# Side-chain replacements in a minibinder against a bacterial CheW-like domain

Target, a bacterial CheW-like domain-containing protein: MQDSKPSDEKELVTCFNLCRGVFGINAQLVQEVIKVGELTQVYGAPDEVVGIRNLRGRIVTVIDTAAHLGIGRVEMGTETRLLIMEHQQEYYGFLVDSVIEAITLEQDQIEPVPSSLDPALRSRLLGVWRQNNQLTALLDPDVLFTWPDAQ

Starting minibinder: HRDRERRRRRLLRRWFRLIIRFLRALQRKDEDPEEGAEELREPLEELRGVLSDDEMDAMIDNVMEIFRNFVGFLSREDIEELFKIRRRRRRR

Predicted starting complex, target first:
Amino acid sequence: MQDSKPSDEKELVTCFNLCRGVFGINAQLVQEVIKVGELTQVYGAPDEVVGIRNLRGRIVTVIDTAAHLGIGRVEMGTETRLLIMEHQQEYYGFLVDSVIEAITLEQDQIEPVPSSLDPALRSRLLGVWRQNNQLTALLDPDVLFTWPDAQ
Amino acid sequence: HRDRERRRRRLLRRWFRLIIRFLRALQRKDEDPEEGAEELREPLEELRGVLSDDEMDAMIDNVMEIFRNFVGFLSREDIEELFKIRRRRRRR
Repeated sequence: MQDSKPSDEKELVTCFNLCRGVFGINAQLVQEVIKVGELTQVYGAPDEVVGIRNLRGRIVTVIDTAAHLGIGRVEMGTETRLLIMEHQQEYYGFLVDSVIEAITLEQDQIEPVPSSLDPALRSRLLGVWRQNNQLTALLDPDVLFTWPDAQ
Repeated sequence: HRDRERRRRRLLRRWFRLIIRFLRALQRKDEDPEEGAEELREPLEELRGVLSDDEMDAMIDNVMEIFRNFVGFLSREDIEELFKIRRRRRRR
């Protein structure tokens, strides 16, 4: 019976800047935040794949998060960071323009995604919230690990 | 036209997934390098059919770089033998 799930009262969200937007993701999915470091390119990789790196004996695939979401590309800078995440025993580094402090978000602060947003981006969001007149978008983590050529 | 480009993209995406899986298996020492490399040969030959000679050379150079950086127990000659790559004199 699925209606017996425990209630989720609060969610810790890691916030980050990405192409002039502010986004968040459940902080429990972020194992660590690190500088980009040296990357090795993989010929023939999808456009959103920036490269791979070895992180303490693990192969981490580095993804340009803006390209993956279809909203632009991250430009390398001193504030650029990787959000390290594991999915199905594979490690990813999601490249973002900069990381902001995490926040605690209550369920009733999350508003539906505005219809004025790009339809492609809307399908990748769980919701939005406002903080000091800034609209922040909560990413659906399932979309981060989905590729168009998943075969 | 579009079907050919779709096939090229599909083969490149498959190559990417296979090379990552192979590298992960080698670093975990879960697989014999020769048997793993054998599984990569047919995909690589399929790519030769949709890549130019220059693109294929770039891919082979990239394979060498990846293995050197991530699979340090194999020499360049070992990698060339695993993928049956002829030596090149591009910089001489």

The site on the target combined strands bearing Ile52, Arg53, Asn54, Ile59 and Glu90 with loops that included Thr40 through Pro46. The binder faced it with helices 1 and 3. All structures and binding effects here came from computation rather than experiment. Each mutant was compared with its parent, the best design up to that point.

## 1. L12Q/F70I

L12Q/F70I was predicted to be tolerated, leaving the starting design as parent. In helix 1, Gln12 traded leucine's contact with target Gly44 for a hydrogen bond to Tyr43. In helix 3, Ile70 kept phenylalanine's contacts with target Thr40, Ile52, Arg53 and Ile59, and its backbone hydrogen-bonded to Asn54. An aromatic ring seemed dispensable there.

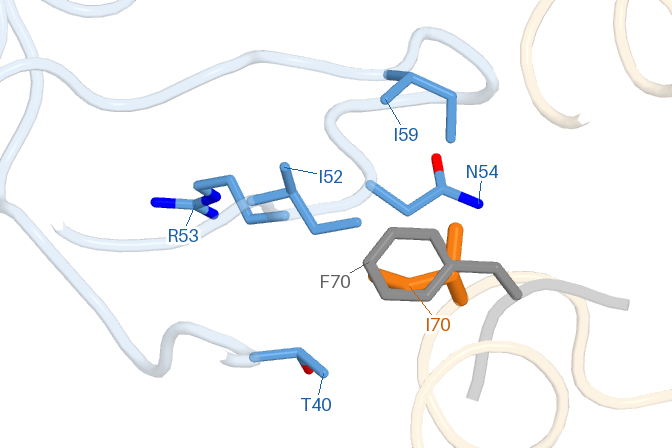
F70I beside target Thr40, Ile52, Arg53, Asn54 and Ile59, with the old side chain gray, the new one orange and target residues blue. Each close-up shows one of several predicted models, with close polar atoms joined by dashes; a bond that most other predictions lack is treated as absent in the text.

## 2. E55K/N62F

E55K/N62F was predicted to destabilize the complex severely and was dropped. In helix 3, Glu55 had only grazed target Tyr43, whereas Asn62 had hydrogen-bonded to the backbone of Gln41 and Tyr43. Phenylalanine's side chain cannot make those bonds, a plausible cause, but the mutant could not be placed reliably enough to read new contacts.

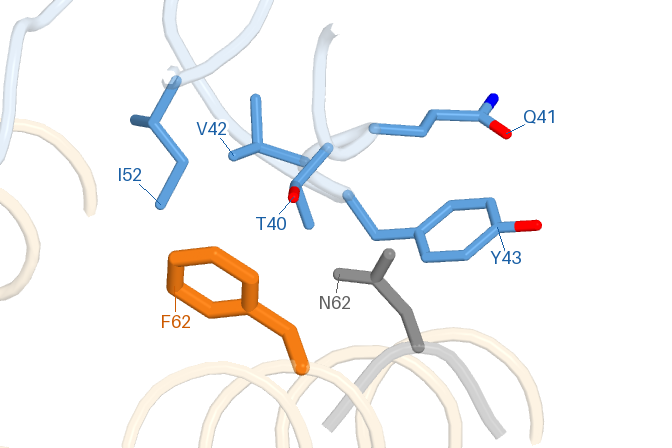
N62F near target Gln41, Val42 and Tyr43.

## 3. E65N/F70M

E65N/F70M came out level in the prediction and was not kept. Asn65 in helix 3 only brushed target Thr40, where glutamate had rested. Met70 also lost Thr40 but still lay against Ile52, Arg53, Asn54 and Ile59, suggesting that a flexible hydrophobic chain could stand in for the ring.

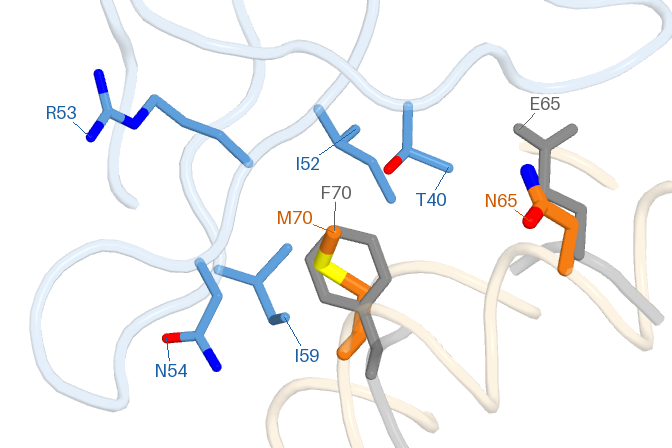
F70M and E65N with target Thr40, Ile52 and Ile59.

## 4. E65M/F70M

The parent stayed again after E65M/F70M performed comparably in silico. Met70 behaved as before, while Met65 preserved glutamate's contact with target Thr40. Retaining that contact brought no evident benefit, so position 65 looked permissive.

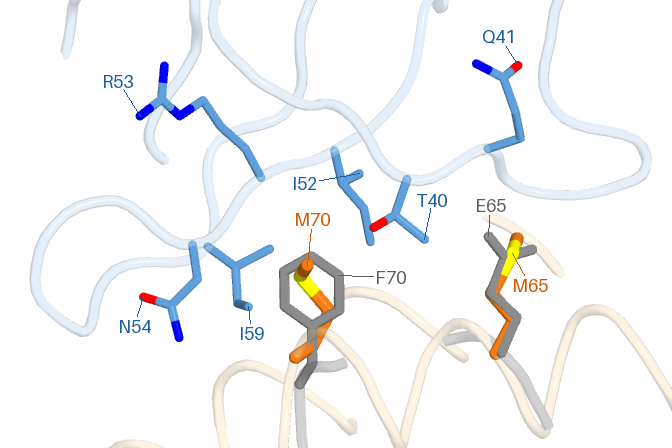
F70M and E65M beside target Thr40, Ile52 and Asn54.

## 5. R17P/I66V

R17P/I66V was predicted to be neutral and was not adopted. Proline in helix 1 gave up arginine's hydrogen bonds to the backbone of target Asp149 and Gln151. In helix 3, the shorter Val66 merely skimmed target Val42, which isoleucine had pressed against. The bonds to the target's C-terminal tail appeared expendable.

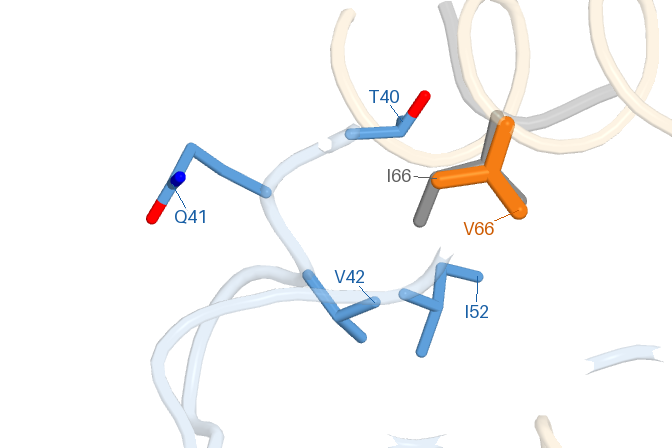
I66V near target Thr40, Gln41, Val42 and Ile52.

## 6. L51Q/E65L

With L51Q/E65L, predicted binding was essentially unchanged, so the parent remained. Leu51, in a binder loop, had made no lasting target contact, while glutamine hydrogen-bonded to target Tyr43. Leu65 still leaned on target Thr40. Binder Arg8 and the Glu55 backbone also bonded to Tyr43, yet these additions yielded no net advantage.

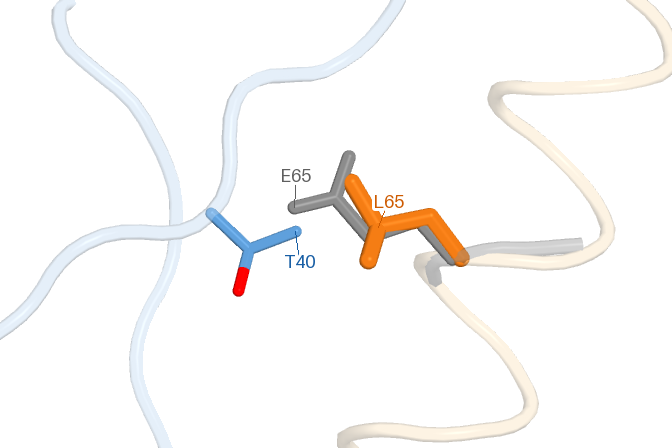
E65L next to target Thr40.

## 7. R17L/F70R

R17L/F70R fell far behind in the prediction and was discarded. Leu17 lost the bonds to the target's tail, but so had the tolerated Pro17. Suspicion therefore fell on Arg70, which retained target Asn54 and Ile59 but lost Thr40, Ile52 and Arg53. A positive charge probably suited this partly hydrophobic patch poorly.

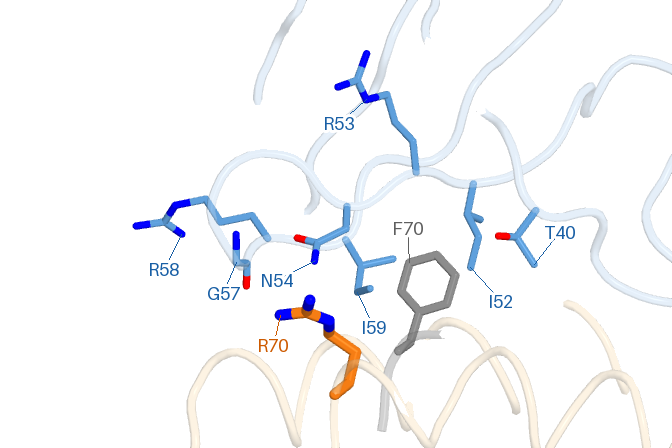
F70R among target Ile52, Arg53, Asn54 and Ile59.

## 8. L12D/R24Q

L12D/R24Q was predicted to be tolerated without displacing the parent. Asp12 kept leucine's contact with target Gly44 and added a hydrogen bond to Tyr43. Farther along helix 1, Gln24 exchanged arginine's salt bridge with target Glu90 for contact with Ile59. Either that bridge mattered little or gains around Tyr43 offset its loss.

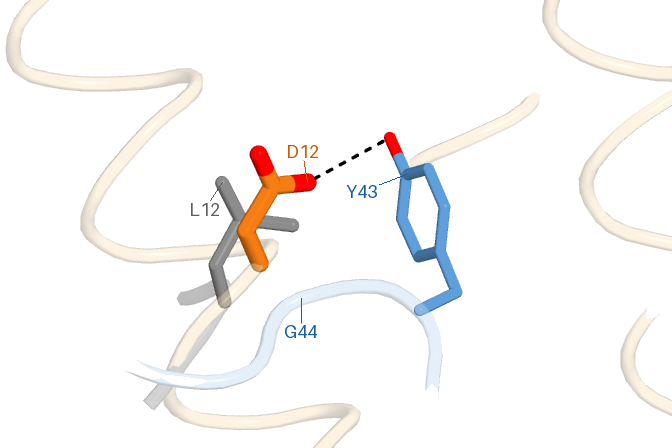
L12D beside target Tyr43 and Gly44.

## 9. R17Y/N62V

R17Y/N62V was predicted to impair binding greatly and went no further. Tyr17 left the target's tail for Pro46. Val62 still touched target Val42 and Tyr43 but lacked asparagine's hydrogen bonds to the loop backbone, and binder Asn69 lost its bond to Thr40. Since position 17 had accepted proline, losing Asn62 was the likelier cause.

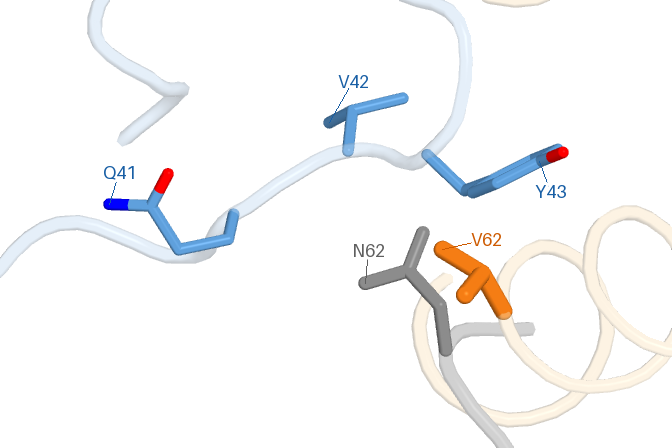
N62V against target Gln41, Val42 and Tyr43.

## 10. Q27Y/E55W

Q27Y/E55W neither outperformed nor underperformed in silico, and was set aside. In helix 1, Tyr27 extended glutamine's contact with target Ile59 to Gly57 and Asn54, hydrogen-bonding to the latter. Trp55 lost glutamate's faint contact with target Tyr43. The wider footprint at position 27 gave no detectable gain in this pairing.

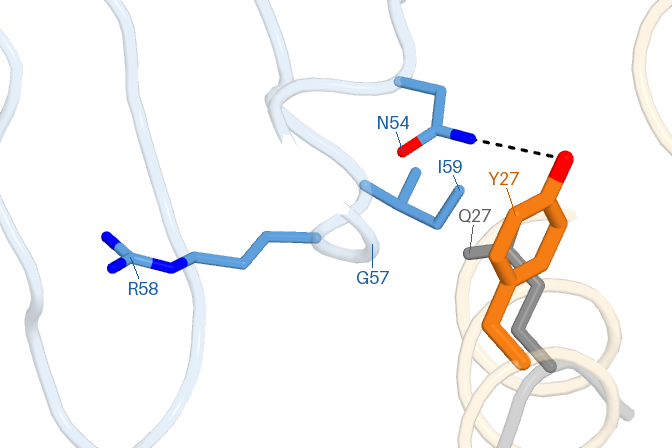
Q27Y with target Asn54, Gly57 and Ile59.

## 11. L23H/E65Y

The prediction rated L23H/E65Y highly damaging, and it was rejected. Leu23 in helix 1 had sat against target Ile59, and Glu65 against Thr40. No dependable bound arrangement emerged for the mutant. Polar histidine may have suited Ile59 poorly, although tyrosine's bulk at the otherwise permissive position 65 could also have contributed.

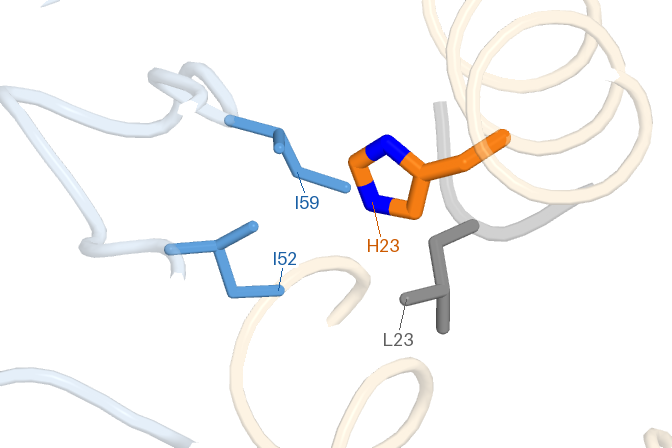
L23H near target Ile52 and Ile59.

## 12. F16V/M59Q

F16V/M59Q underperformed in silico and was not retained. Phe16 in helix 1 had spanned target Val42, Ala45, Pro46 and Val49. Valine touched Val42, Gly44 and Ala45 but no longer reached Pro46 or Val49, probably leaving hydrophobic surface uncovered. In helix 3, binder Gln59 replaced methionine's contact with target Tyr43 with a hydrogen bond to that residue's backbone.

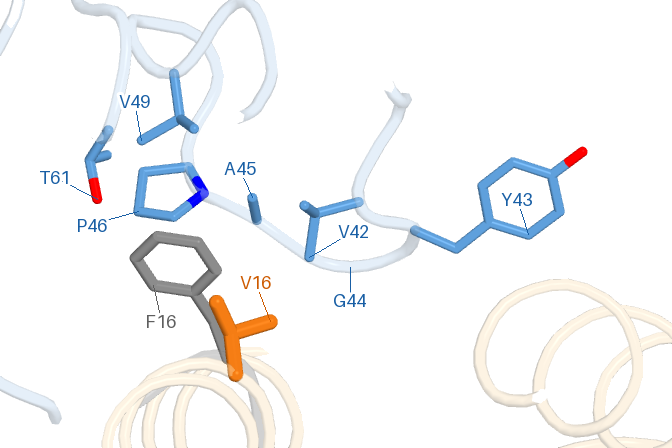
F16V with target Val42, Ala45, Pro46 and Val49.

## 13. F16V/I66T

F16V/I66T was predicted to destabilize the complex, so the parent stood. Val16 again fell short of target Pro46 and Val49, while the more polar Thr66 lost isoleucine's contact with Val42. Two setbacks sharing F16V pointed to a need for bulk at position 16, though neither isolated it.

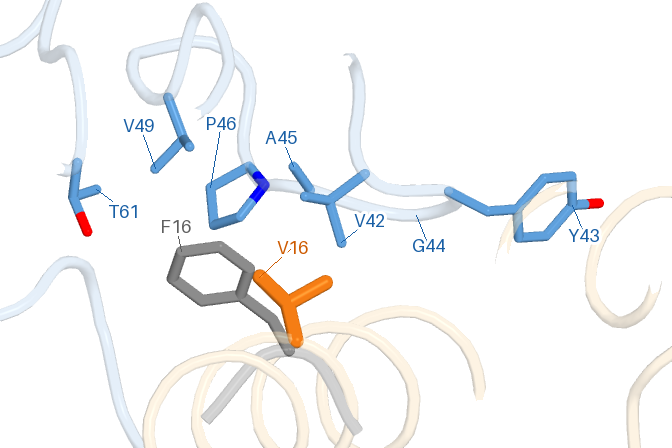
F16V beside target Val42, Gly44, Ala45 and Pro46.

## 14. Q27N/M56W

Q27N/M56W came out ahead in the prediction and became the parent. The shorter Asn27 only brushed target Gly57 and Ile59, where glutamine had rested on Ile59. Neither methionine nor tryptophan at position 56 in helix 3 touched the target consistently. These contacts did not explain the gain, and neither replacement could be credited alone.

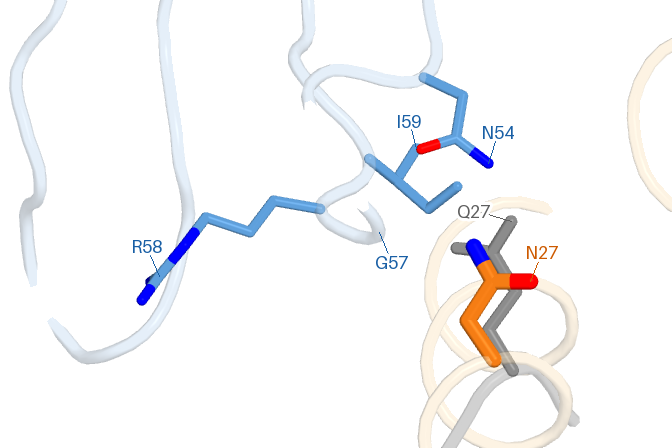
Q27N near target Gly57 and Ile59.

## 15. I20V/F67M

Added to the new parent, I20V/F67M was predicted to improve binding and was carried forward. Ile20 in helix 1 had lain against target Ile52 and Ile59, which valine only skimmed. Position 67 in helix 3 had no persistent target contact before or after. Binder Phe16 gained contact with target Thr61, so the smaller neighbor may have let its ring settle more fully.

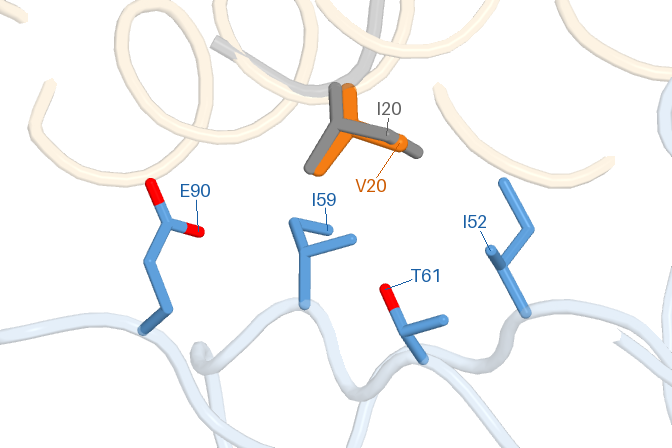
I20V with target Ile52, Ile59 and Thr61.

## 16. R13T/F70Y

R13T/F70Y came out behind in the prediction and was dropped. Arg13 in helix 1 had no stable target contact in this parent, and threonine just grazed Pro46. Tyr70 kept phenylalanine's contacts and added hydrogen bonds to the backbone of target Ile52 and Arg53. Burying its hydroxyl may have cost more than those bonds repaid, or threonine may have weakened the helix.

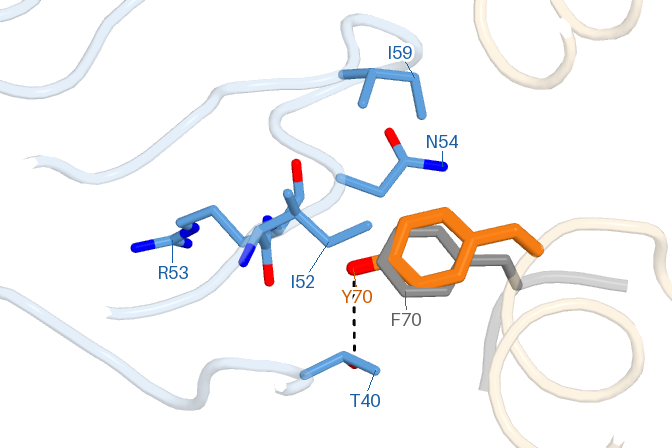
F70Y against target Thr40, Ile52, Arg53, Asn54 and Ile59.

## 17. R13H/R91G

R13H/R91G was predicted to be tolerated, and the parent was unchanged. His13 settled against target Pro46, a contact that arginine had lacked in the parent. Position 91, in the binder's C-terminal loop, had no lasting target contact as either arginine or glycine. Both positions seemed peripheral.

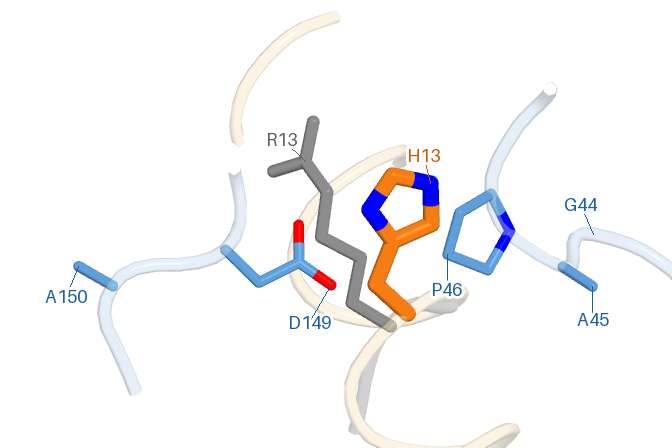
R13H near target Pro46 and Asp149.

## The final design and what the predictions favored

The best design was mutant 15, carrying I20V/Q27N/M56W/F67M: HRDRERRRRRLLRRWFRLIVRFLRALNRKDEDPEEGAEELREPLEELRGVLSDDEWDAMIDNVMEIMRNFVGFLSREDIEELFKIRRRRRRR

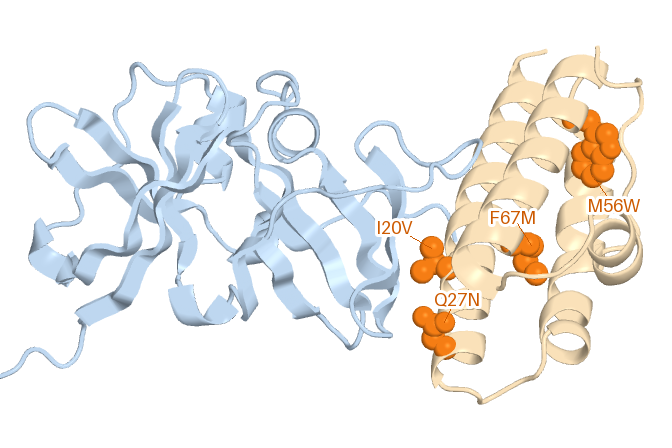
The whole final complex, with the target pale blue, the binder pale orange and side chains differing from the start as orange spheres.

This design outperformed the start in silico, and its interface was modelled with confidence. In that final model, Asn27 hydrogen-bonded to the backbone of target Gly57, and Arg24 bonded to the Gln89 backbone while keeping its salt bridge with Glu90.

Replacements always came in pairs, so preferences at single positions remained inferences. The predictions favored a large hydrophobic side chain at binder position 16, where phenylalanine covered target Val42, Ala45, Pro46, Val49, Ile52 and Thr61. They favored asparagine at 62, bonding to the backbone of target Gln41 and Tyr43. Position 70, over target Ile52 and Ile59, accepted nonpolar phenylalanine, isoleucine or methionine. More tentatively, the predictions favored leucine at 23 and smaller side chains at 20 and 27.

Binder positions 12, 17 and 65 accepted varied chemistry, and extra hydrogen bonds did not reliably help. The changes to avoid, on these predictions, were shrinking Phe16, making position 62 hydrophobic, placing arginine or possibly tyrosine at 70, and combining histidine at 23 with tyrosine at 65.